Editing a minibinder against a clostridial GreA/GreB family elongation factor

A loop proline, followed in the chain by two glycines, is the landmark of this site on a GreA/GreB family elongation factor from Clostridia. Around it lie strands bearing several tyrosines and a short helical stretch containing a methionine.

The target sequence, possibly one domain of the protein, was: MSTTYKFSKATFENLVKHLLDIEEGKNQLLNEYFPEPTDERRDFEKLFDDYVMKVDNLVRNASISEEQHDMFPFVTIGSRVEVEDAESKKSYEFRIVTPYESTVENGDISYLSPMGKSLLLKKAGEKTEVNAPGGIYCYKIKAIKHPQ

The starting 71-residue minibinder was: MTIEEVKKLLKKFGVVEAEIDIIAKEALSGWSDEEIAEFFWPELVPDSPEKKREFIEIVKEYRRLVREANQ

Modelled complex:
């Protein structure tokens, strides 16, 4: 039997709208941020398609419940994510946003950024890597939240 | 400028603290300020050559201050 994910009515409706908006806006986003047929555009197209597939599966296996879980099974756009630097053990918290949602003072990061891209679709407890020019930096996902 | 003042400038451009800490770790790397800045360029606003040049200068100043603090 497939896993059933429980969401409040508001969260479920927001997920469905989000899925529709992402699918509808794909070409505009690609043309604005990745206008050339580059490897970066191809990587984003793959990330976008994987994201839509995973969120669609989440919606298809959802049920509405009065008791809301604060945690999603993986990082989505809109997630507030706590990560820990594997080396220093320093913790960070930020919200994954679309490139259009520019609220820099709130600790928002675009899912197109190196950090945001590395976290999208990851699960709590997973490790991820940021491949910076001078090295590989590893983080562990400690918590995933979706504030209302 | 102090390290904290330059960090605030990076945050105003949209660089989060985790990324600021990576840039500090990259202060002694063999990569240029331009290459580091290009990697961390925030994609929250459309490209502006003027804004990109400003960002490169902020990254350069931050790396310089970090190198000085570590000598």
């Amino acid at each position: 039997m497939s896993t059933t994910y429980k969401f409040s009515k508001a969260t479920f409706e927001n997920l469905v709208k989000h899925l529709l908006d992402i699918e509808e806006g794909k070409n505009q986003l690609l043309n604005e941020y990745f206008p050339e047929p580059t490897d970066e555009r191809r990587d984003f197209e793959k990330l976008f398609d994987d994201y839509v597939m995973k969120v669609d599966n989440l919606v298809r296996n959802a049920s509405i419940s009065e008791e809301q879980h604060d945690m999603f099974p993986f990082v989505t756009i809109g997630s507030r994510v706590e990560v820990e630097d594997a080396e220093s053990k320093k913790s960070y918290e930020f919200r994954i946003v679309t490139p259009y949602e520019s609220t820099v003072e709130n600790g928002d990061i675009s899912y197109l950024s190196p950090m945001g891209k590395s976290l999208l679709l990851k699960k709590a407890g997973e490790k991820t890597e940021v491949n910076a020019p001078g090295g590989i930096y590893c983080y562990k996902i400690k918590a995933i939240k979706h504030p209302q | 400028m102090t390290i904290e003042e330059v960090k605030k400038l990076l945050k105003k451009f949209g660089v989060v603290e985790a990324e600021i800490d990576i840039i500090a770790k990259e202060a002694l790397s063999g990569w240029s300020d331009e290459e580091i800045a290009e990697f961390f360029w925030p994609e929250l606003v459309p490209d502006s050559p003027e804004k990109k040049r400003e960002f490169i200068e902020i990254v350069k100043e931050y790396r310089r201050l970090v190198r000085e603090a570590n000598q």

All structures and outcomes were computed, by comparing predicted interfaces, and none was measured. Each design was made from, and judged against, the best one so far, called the template. Edits always refer to the binder.

The first design, Ile23Leu/Lys25Gly/Ser29Glu, was predicted to bind far more weakly than the starting template. It had no reliable pose. In the binder's second helix, Lys25 had formed a salt bridge with target Asp85 and leaned on target Tyr137, Ser29 had grazed target Gly134, and Ile23 had no steady contact. Glycine removed the bridge and glutamate put a charge near the target's proline loop, but their effects could not be separated.

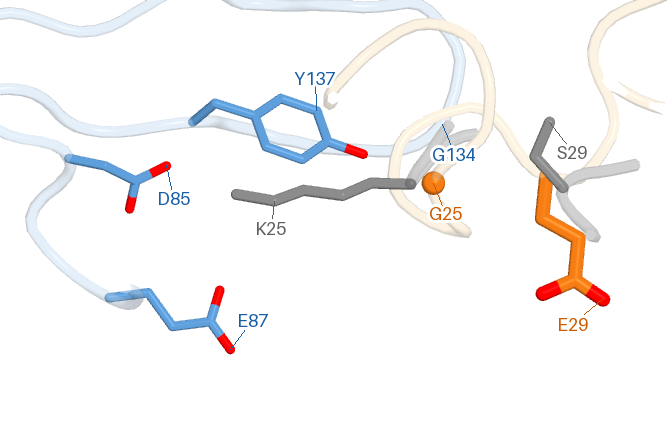
Lys25Gly/Ser29Glu overlaid on the earlier pose near target Asp85, Gly134 and Tyr137, with old side chains gray, new ones orange and target residues blue. In every panel, a dashed line is a polar contact in that particular model; the text goes by what most predictions agree on, which may be fewer bonds.

Lys11Glu/Ile23Leu/Glu26Asp left predicted binding essentially unchanged, and the template was kept. Binder Glu26 had hydrogen-bonded to the target's Gly134 and Gly135 backbone and to its Tyr137; the shorter aspartate retained only the Gly134 bond. Position 11 stayed marginal and position 23 stayed out of contact. New packing of binder Val16 and Ala18 on target Phe94 may have offset the loss.

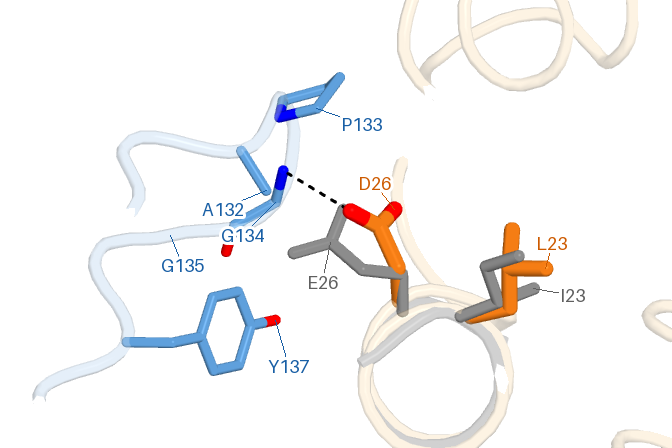
Glu26Asp/Ile23Leu, shown with target Gly134, Gly135 and Tyr137.

With Ala18Arg/Glu26Lys, predicted binding was much weaker and no pose could be assigned with confidence. Binder Ala18 had rested on target Tyr92, where arginine may have been too large. Lysine at 26 could not accept hydrogen bonds as the glutamate had, so either edit was a plausible cause.

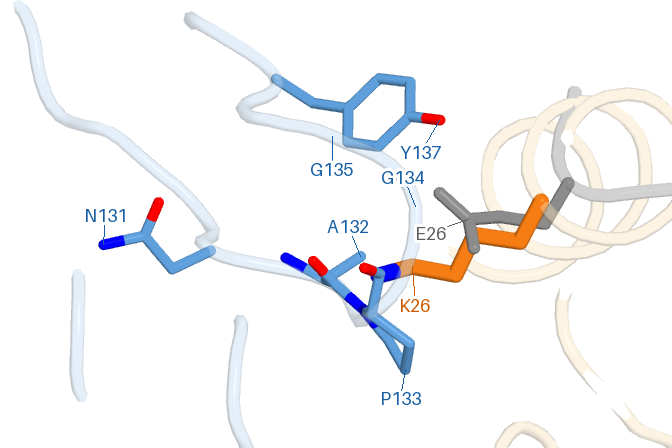
Glu26Lys overlaid on the earlier pose beside target Gly134, Gly135 and Tyr137.

Val16Gln/Phe40Met was also predicted to bind more weakly. Val16, in a binder loop, had packed on target Ile109; glutamine kept that contact and added hydrogen bonds to the target backbone at Gly107 and Asp108. However, Met40 gave up the phenylalanine's faint touch on target Ala132, and binder Glu19 and Ile22 left target Met115 and Val130, respectively. The extra polar bonds apparently did not repay the lost packing.

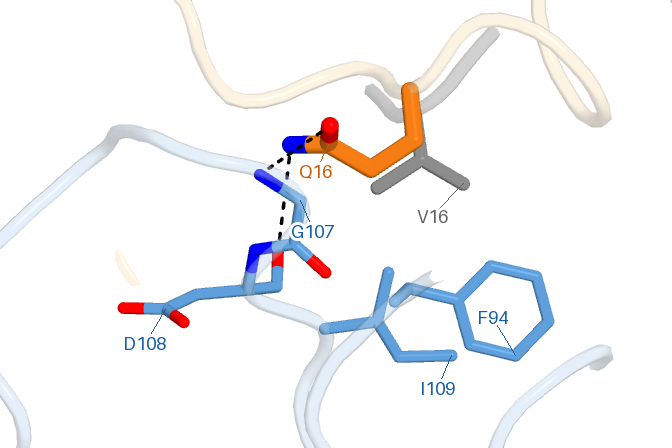
Val16Gln beside target Gly107, Asp108 and Ile109.

Weaker binding was predicted for Glu17Asn/Glu19Ser, both in the second helix. The neutral Asn17 still lay on target Tyr92 but lacked the salt bridge to target Lys90, while Ser19 no longer reached target Met115. Both edits shortened an acidic side chain and cost a contact.

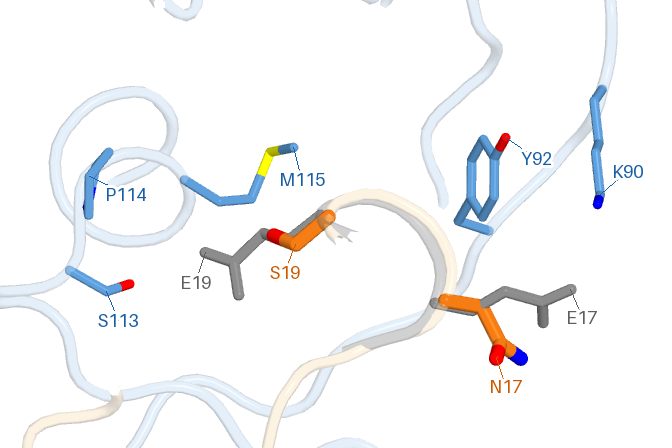
Glu17Asn/Glu19Ser with target Lys90, Tyr92 and Met115.

Ala18Gly/Phe39Asn/Phe40Met was expected to bind more weakly, and its placement on the target was uncertain. Phe39, in the binder's third helix, had packed against target Pro114, Val130, Asn131, Ala132 and Pro133, a largely nonpolar patch ill suited to a small amide. Glycine also removed the methyl group that had met target Tyr92, and Met40 replaced the neighbouring ring, so the loss could not be assigned to Asn39 alone.

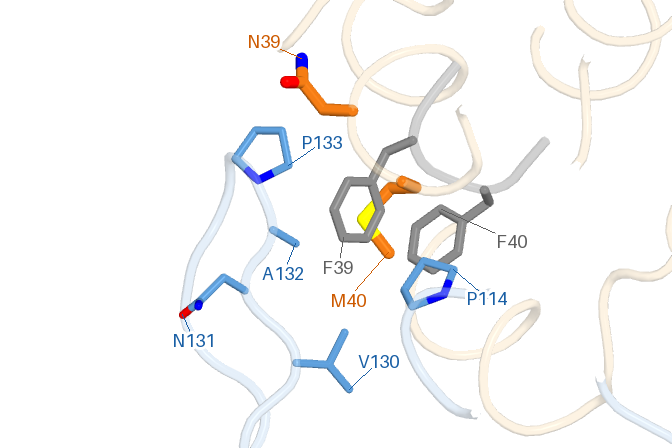
Phe39Asn/Phe40Met with target Pro114, Val130, Ala132 and Pro133.

Trp31Phe/Trp41Tyr/Glu43Leu was predicted to bind more tightly and became the template. In the loop after the third helix, Glu43 had packed on target Leu112. Leucine, a better chemical match, packed on both target Leu112 and Tyr33 and hydrogen-bonded to the latter through its backbone. Phe31 lost the tryptophan's bond to the target Pro133 backbone but covered Pro133 and Gly134, and Tyr41 made no steady contact. Binder Glu19 also gained a bond to the target Met115 backbone. Leu43 offered the readiest explanation, although it was not tested alone.

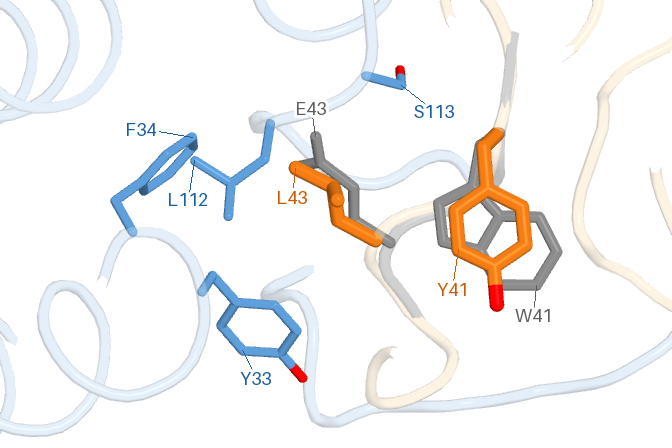
Glu43Leu/Trp41Tyr near target Tyr33, Phe34 and Leu112.

Against this template, Glu26Asp/Phe31Trp/Asp47Met was predicted to bind more weakly. Trp31 recovered its bond to target Pro133, and Met47 had no steady partner. Asp26 again held only target Gly134, and the recently gained bonds from binder Glu19 and Leu43 disappeared. The shorter acid may have been more costly in this setting than in the second design.

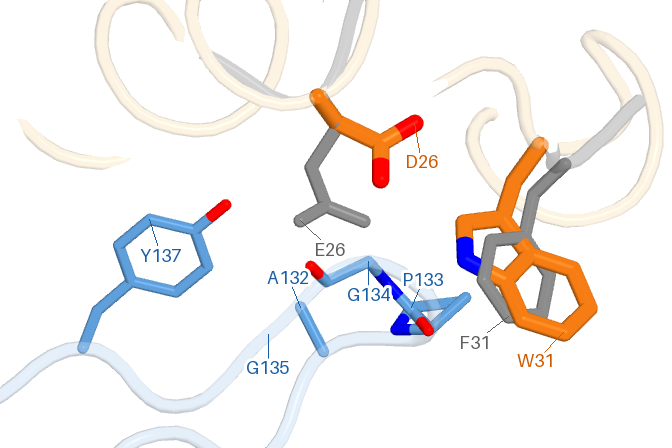
Glu26Asp/Phe31Trp beside target Pro133, Gly134 and Tyr137.

Ile58Ala/Arg63Gln gave tighter predicted binding and was carried forward. Both positions lay in the fourth helix, without steady target contact before or after, so their own contacts did not explain the gain. A small adjustment of the fold was possible, since binder Glu19, Glu26 and Phe40 newly packed on target Ile109, Ala132 and Pro114, respectively.

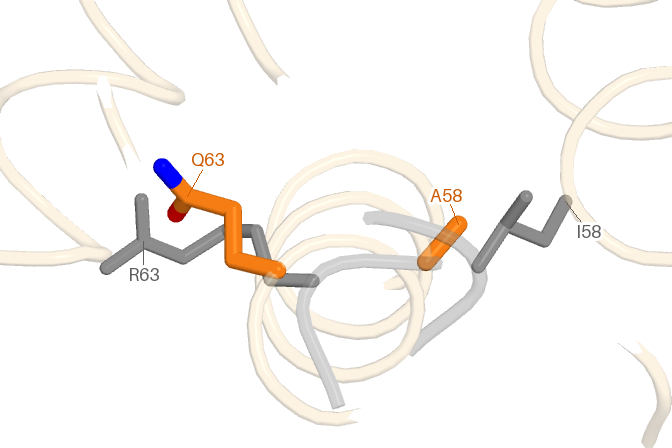
Ile58Ala/Arg63Gln, with no target residue close enough to be drawn.

Val16Pro/Glu19Met/Gly30Asp was predicted to bind far more weakly than the new template. Pro16 still met target Ile109 and exchanged target Gly107 for Phe94, while Asp30, like the glycine, made no steady contact. Met19 packed on target Met115 but lost the hydrogen bond to its backbone and the contact with Ile109. Adding a proline and removing a glycine may also have strained the binder's loops.

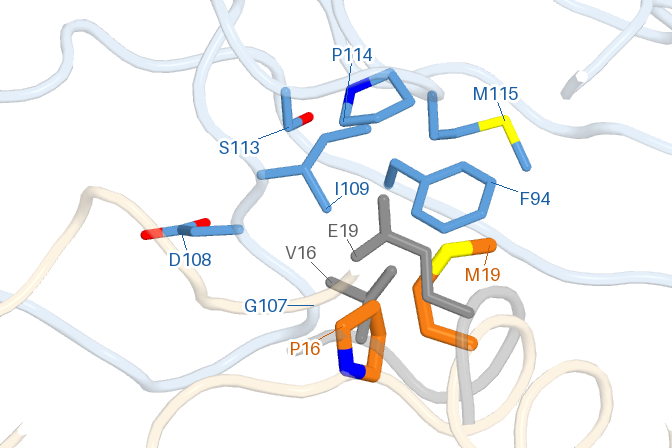
Val16Pro/Glu19Met with target Phe94, Ile109 and Met115.

For Gly14Ala/Glu19Gln/Leu43Phe, the prediction was weaker binding. Ala14 only brushed the target, Gln19 preserved the glutamate's contacts, and Phe43 packed on target Tyr33 and Leu112 as leucine had. Binder Val45 did leave target Tyr33, perhaps displaced by the larger ring, but the contacts otherwise said little about the decline.

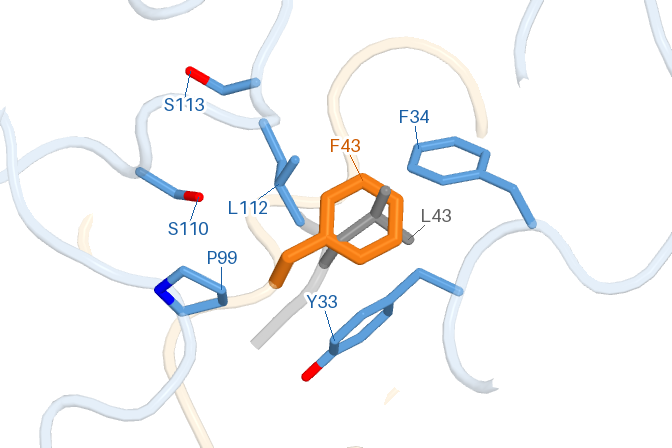
Leu43Phe beside target Tyr33 and Leu112.

Glu17Phe/Phe40Leu was expected to bind much more weakly and yielded no dependable pose. Phenylalanine at 17 could not form the salt bridge with target Lys90, and leucine at 40 replaced a ring that had packed on target Pro114 and Ala132. Earlier designs altering either position had also fared poorly, though always alongside other edits.

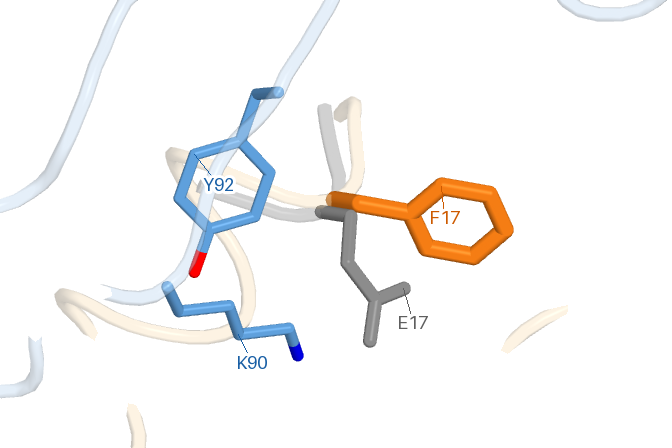
Glu17Phe near target Lys90 and Tyr92.

A large fall in predicted binding accompanied Glu19Ser/Phe39Ile/Val45Phe. Ser19 scarcely reached target Met115, and Ile39 kept only target Pro133 from the ring's broad footprint, suggesting that hydrophobicity alone was insufficient there. Phe45 lost the valine's packing on target Tyr33 and Tyr100, along with its backbone hydrogen bonds to target Tyr33 and Pro99. Three separate parts of the interface had thinned at once.

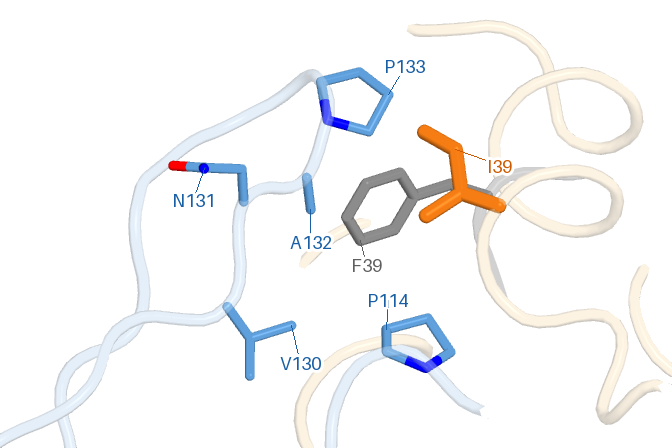
Phe39Ile with target Pro114, Asn131, Ala132 and Pro133.

Glu26Asp/Leu43Ala was predicted to bind more weakly. Aspartate once more retained just the bond to target Gly134, giving up Gly135, Tyr137 and the glutamate's packing along the proline loop. Ala43 touched target Leu112 and Ser113 but no longer Tyr33. Both side chains appeared too short to span their former partners.

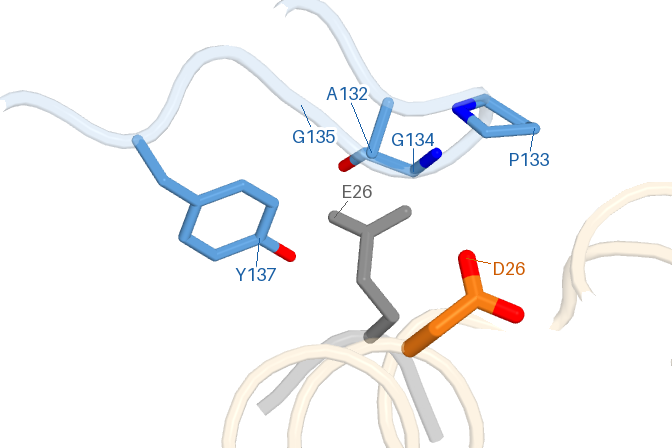
Glu26Asp beside target Gly134, Gly135 and Tyr137.

Lys25Glu/Glu26Gln/Leu43Pro likewise weakened predicted binding. Glu25 stayed on target Tyr137 but could not pair with target Asp85. Gln26, despite matching glutamate in length, packed on target Gly134 and Tyr137 without any hydrogen bond, which suggested that the carboxylate itself mattered. Pro43 kept the leucine's packing partners, although nearby binder Val45 lost its backbone bond to target Pro99.

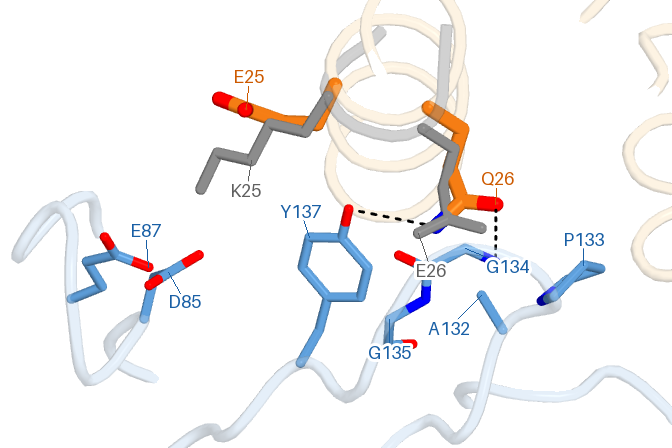
Glu26Gln/Lys25Glu with target Asp85, Gly134 and Tyr137.

Glu26Ile/Phe31Leu/Glu35Tyr was predicted to bind far more weakly. All three new side chains packed on target Pro133, which Glu35 had only grazed. Yet Ile26 made none of the glutamate's hydrogen bonds, Leu31 lost target Gly134, and binder Ile36 left the proline. Nonpolar contact around this loop seemed a poor substitute for the polar anchor.

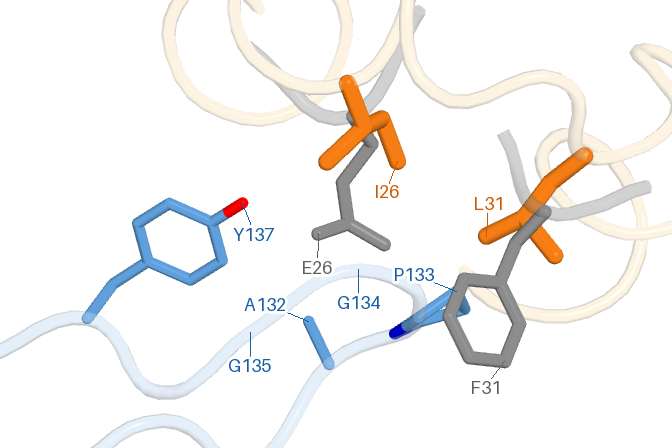
Glu26Ile/Phe31Leu beside target Pro133, Gly134 and Tyr137.

Tighter binding was predicted for Lys25Gly/Phe31Trp/Asp47Met, which became the template. Gly25 surrendered the salt bridge to target Asp85, Trp31 packed on target Pro133, and Met47 made no steady contact, so the edited positions did not explain the gain. Elsewhere, binder Tyr41 now packed on target Phe34 and Glu40, and binder Glu19 on target Pro114. The result showed that the Asp85 bridge was dispensable here, and it cast suspicion on Ser29Glu in the first design and Glu26Asp in the eighth, though the templates differed.

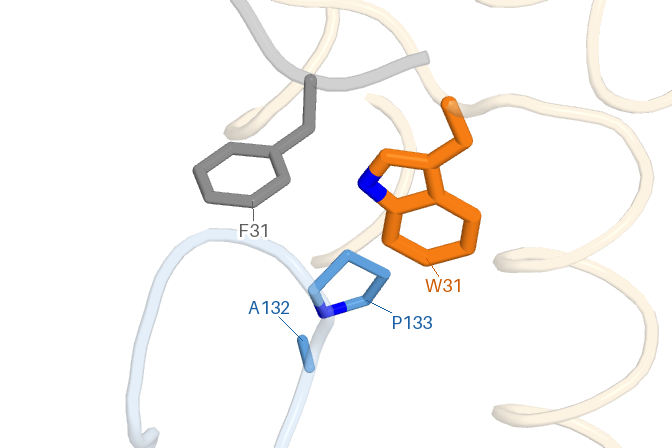
Phe31Trp near target Ala132 and Pro133, with the old binder overlaid on the new pose.

Asp21Gly/Trp31Tyr was expected to bind much more weakly than that template. Tyr31 still packed on target Pro133. Binder Asp21, however, had formed a salt bridge with target Lys90 and both hydrogen-bonded to and packed on target Tyr92, and glycine did none of this. The bridge from binder Glu17 to Lys90 vanished too, suggesting that the two acids held this patch together.

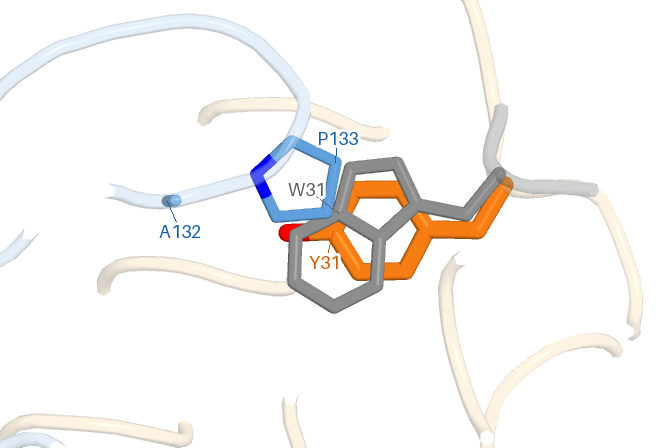
Trp31Tyr beside target Ala132 and Pro133.

Glu19Gln/Asp21Ile was predicted to bind far more weakly, and in a different pose. Ile21 had no steady contact, while Gln19 left target Ser113, Pro114 and Met115 and merely brushed target Asp108. Because glutamine at 19 had preserved its contacts in an earlier design, the loss of Asp21 was the likelier cause.

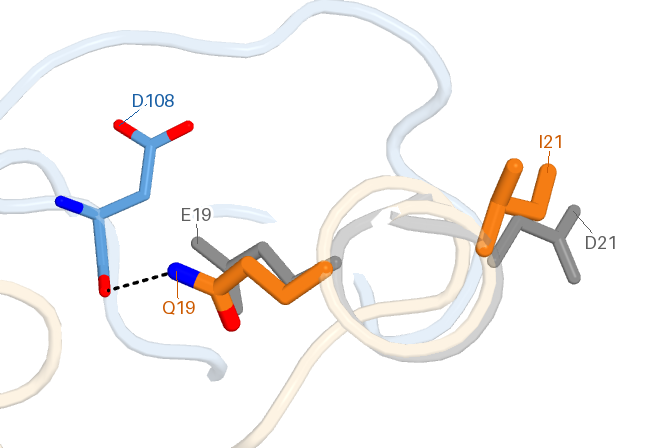
Glu19Gln/Asp21Ile near target Asp108, with the old binder overlaid on the new pose.

The best design overall was therefore the seventeenth, which had a confidently modelled interface and was predicted to bind far more tightly than the start. It carried Lys25Gly/Trp41Tyr/Glu43Leu/Asp47Met/Ile58Ala/Arg63Gln, with position 31 back at tryptophan.

Its sequence was: MTIEEVKKLLKKFGVVEAEIDIIAGEALSGWSDEEIAEFFYPLLVPMSPEKKREFIEAVKEYQRLVREANQ

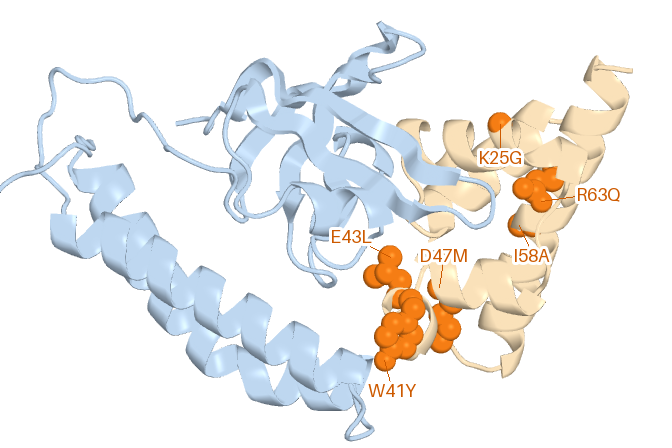
The final complex, with the target pale blue, the binder pale orange and side chains that differ from the start as orange spheres.

Taken together, the predictions favored acidic anchors surrounding a nonpolar centre, with the caveat that every design combined several edits. On the binder's second helix, they favored Glu17 and Asp21 facing target Lys90 and Tyr92, a small Ala18 against that tyrosine, Glu19 reaching the target Met115 backbone, and a full-length Glu26 bonding to target Gly134, Gly135 and Tyr137. The preferred packing came from binder Val16 on target Ile109, Ile22 on target Val130 and Tyr137, an aromatic residue at 31 on target Pro133, and Phe39, supported by Phe40, in the patch around target Pro114. In the following binder loop, Tyr41 against target Phe34, Leu43 against target Leu112 and a compact Val45 against target Tyr33 completed the favored interface. The predictions argued against removing or shortening the acidic anchors, replacing the rings at 39 and 40, and adding bulk at 18 or 45, whereas the salt bridge to target Asp85 could be spared.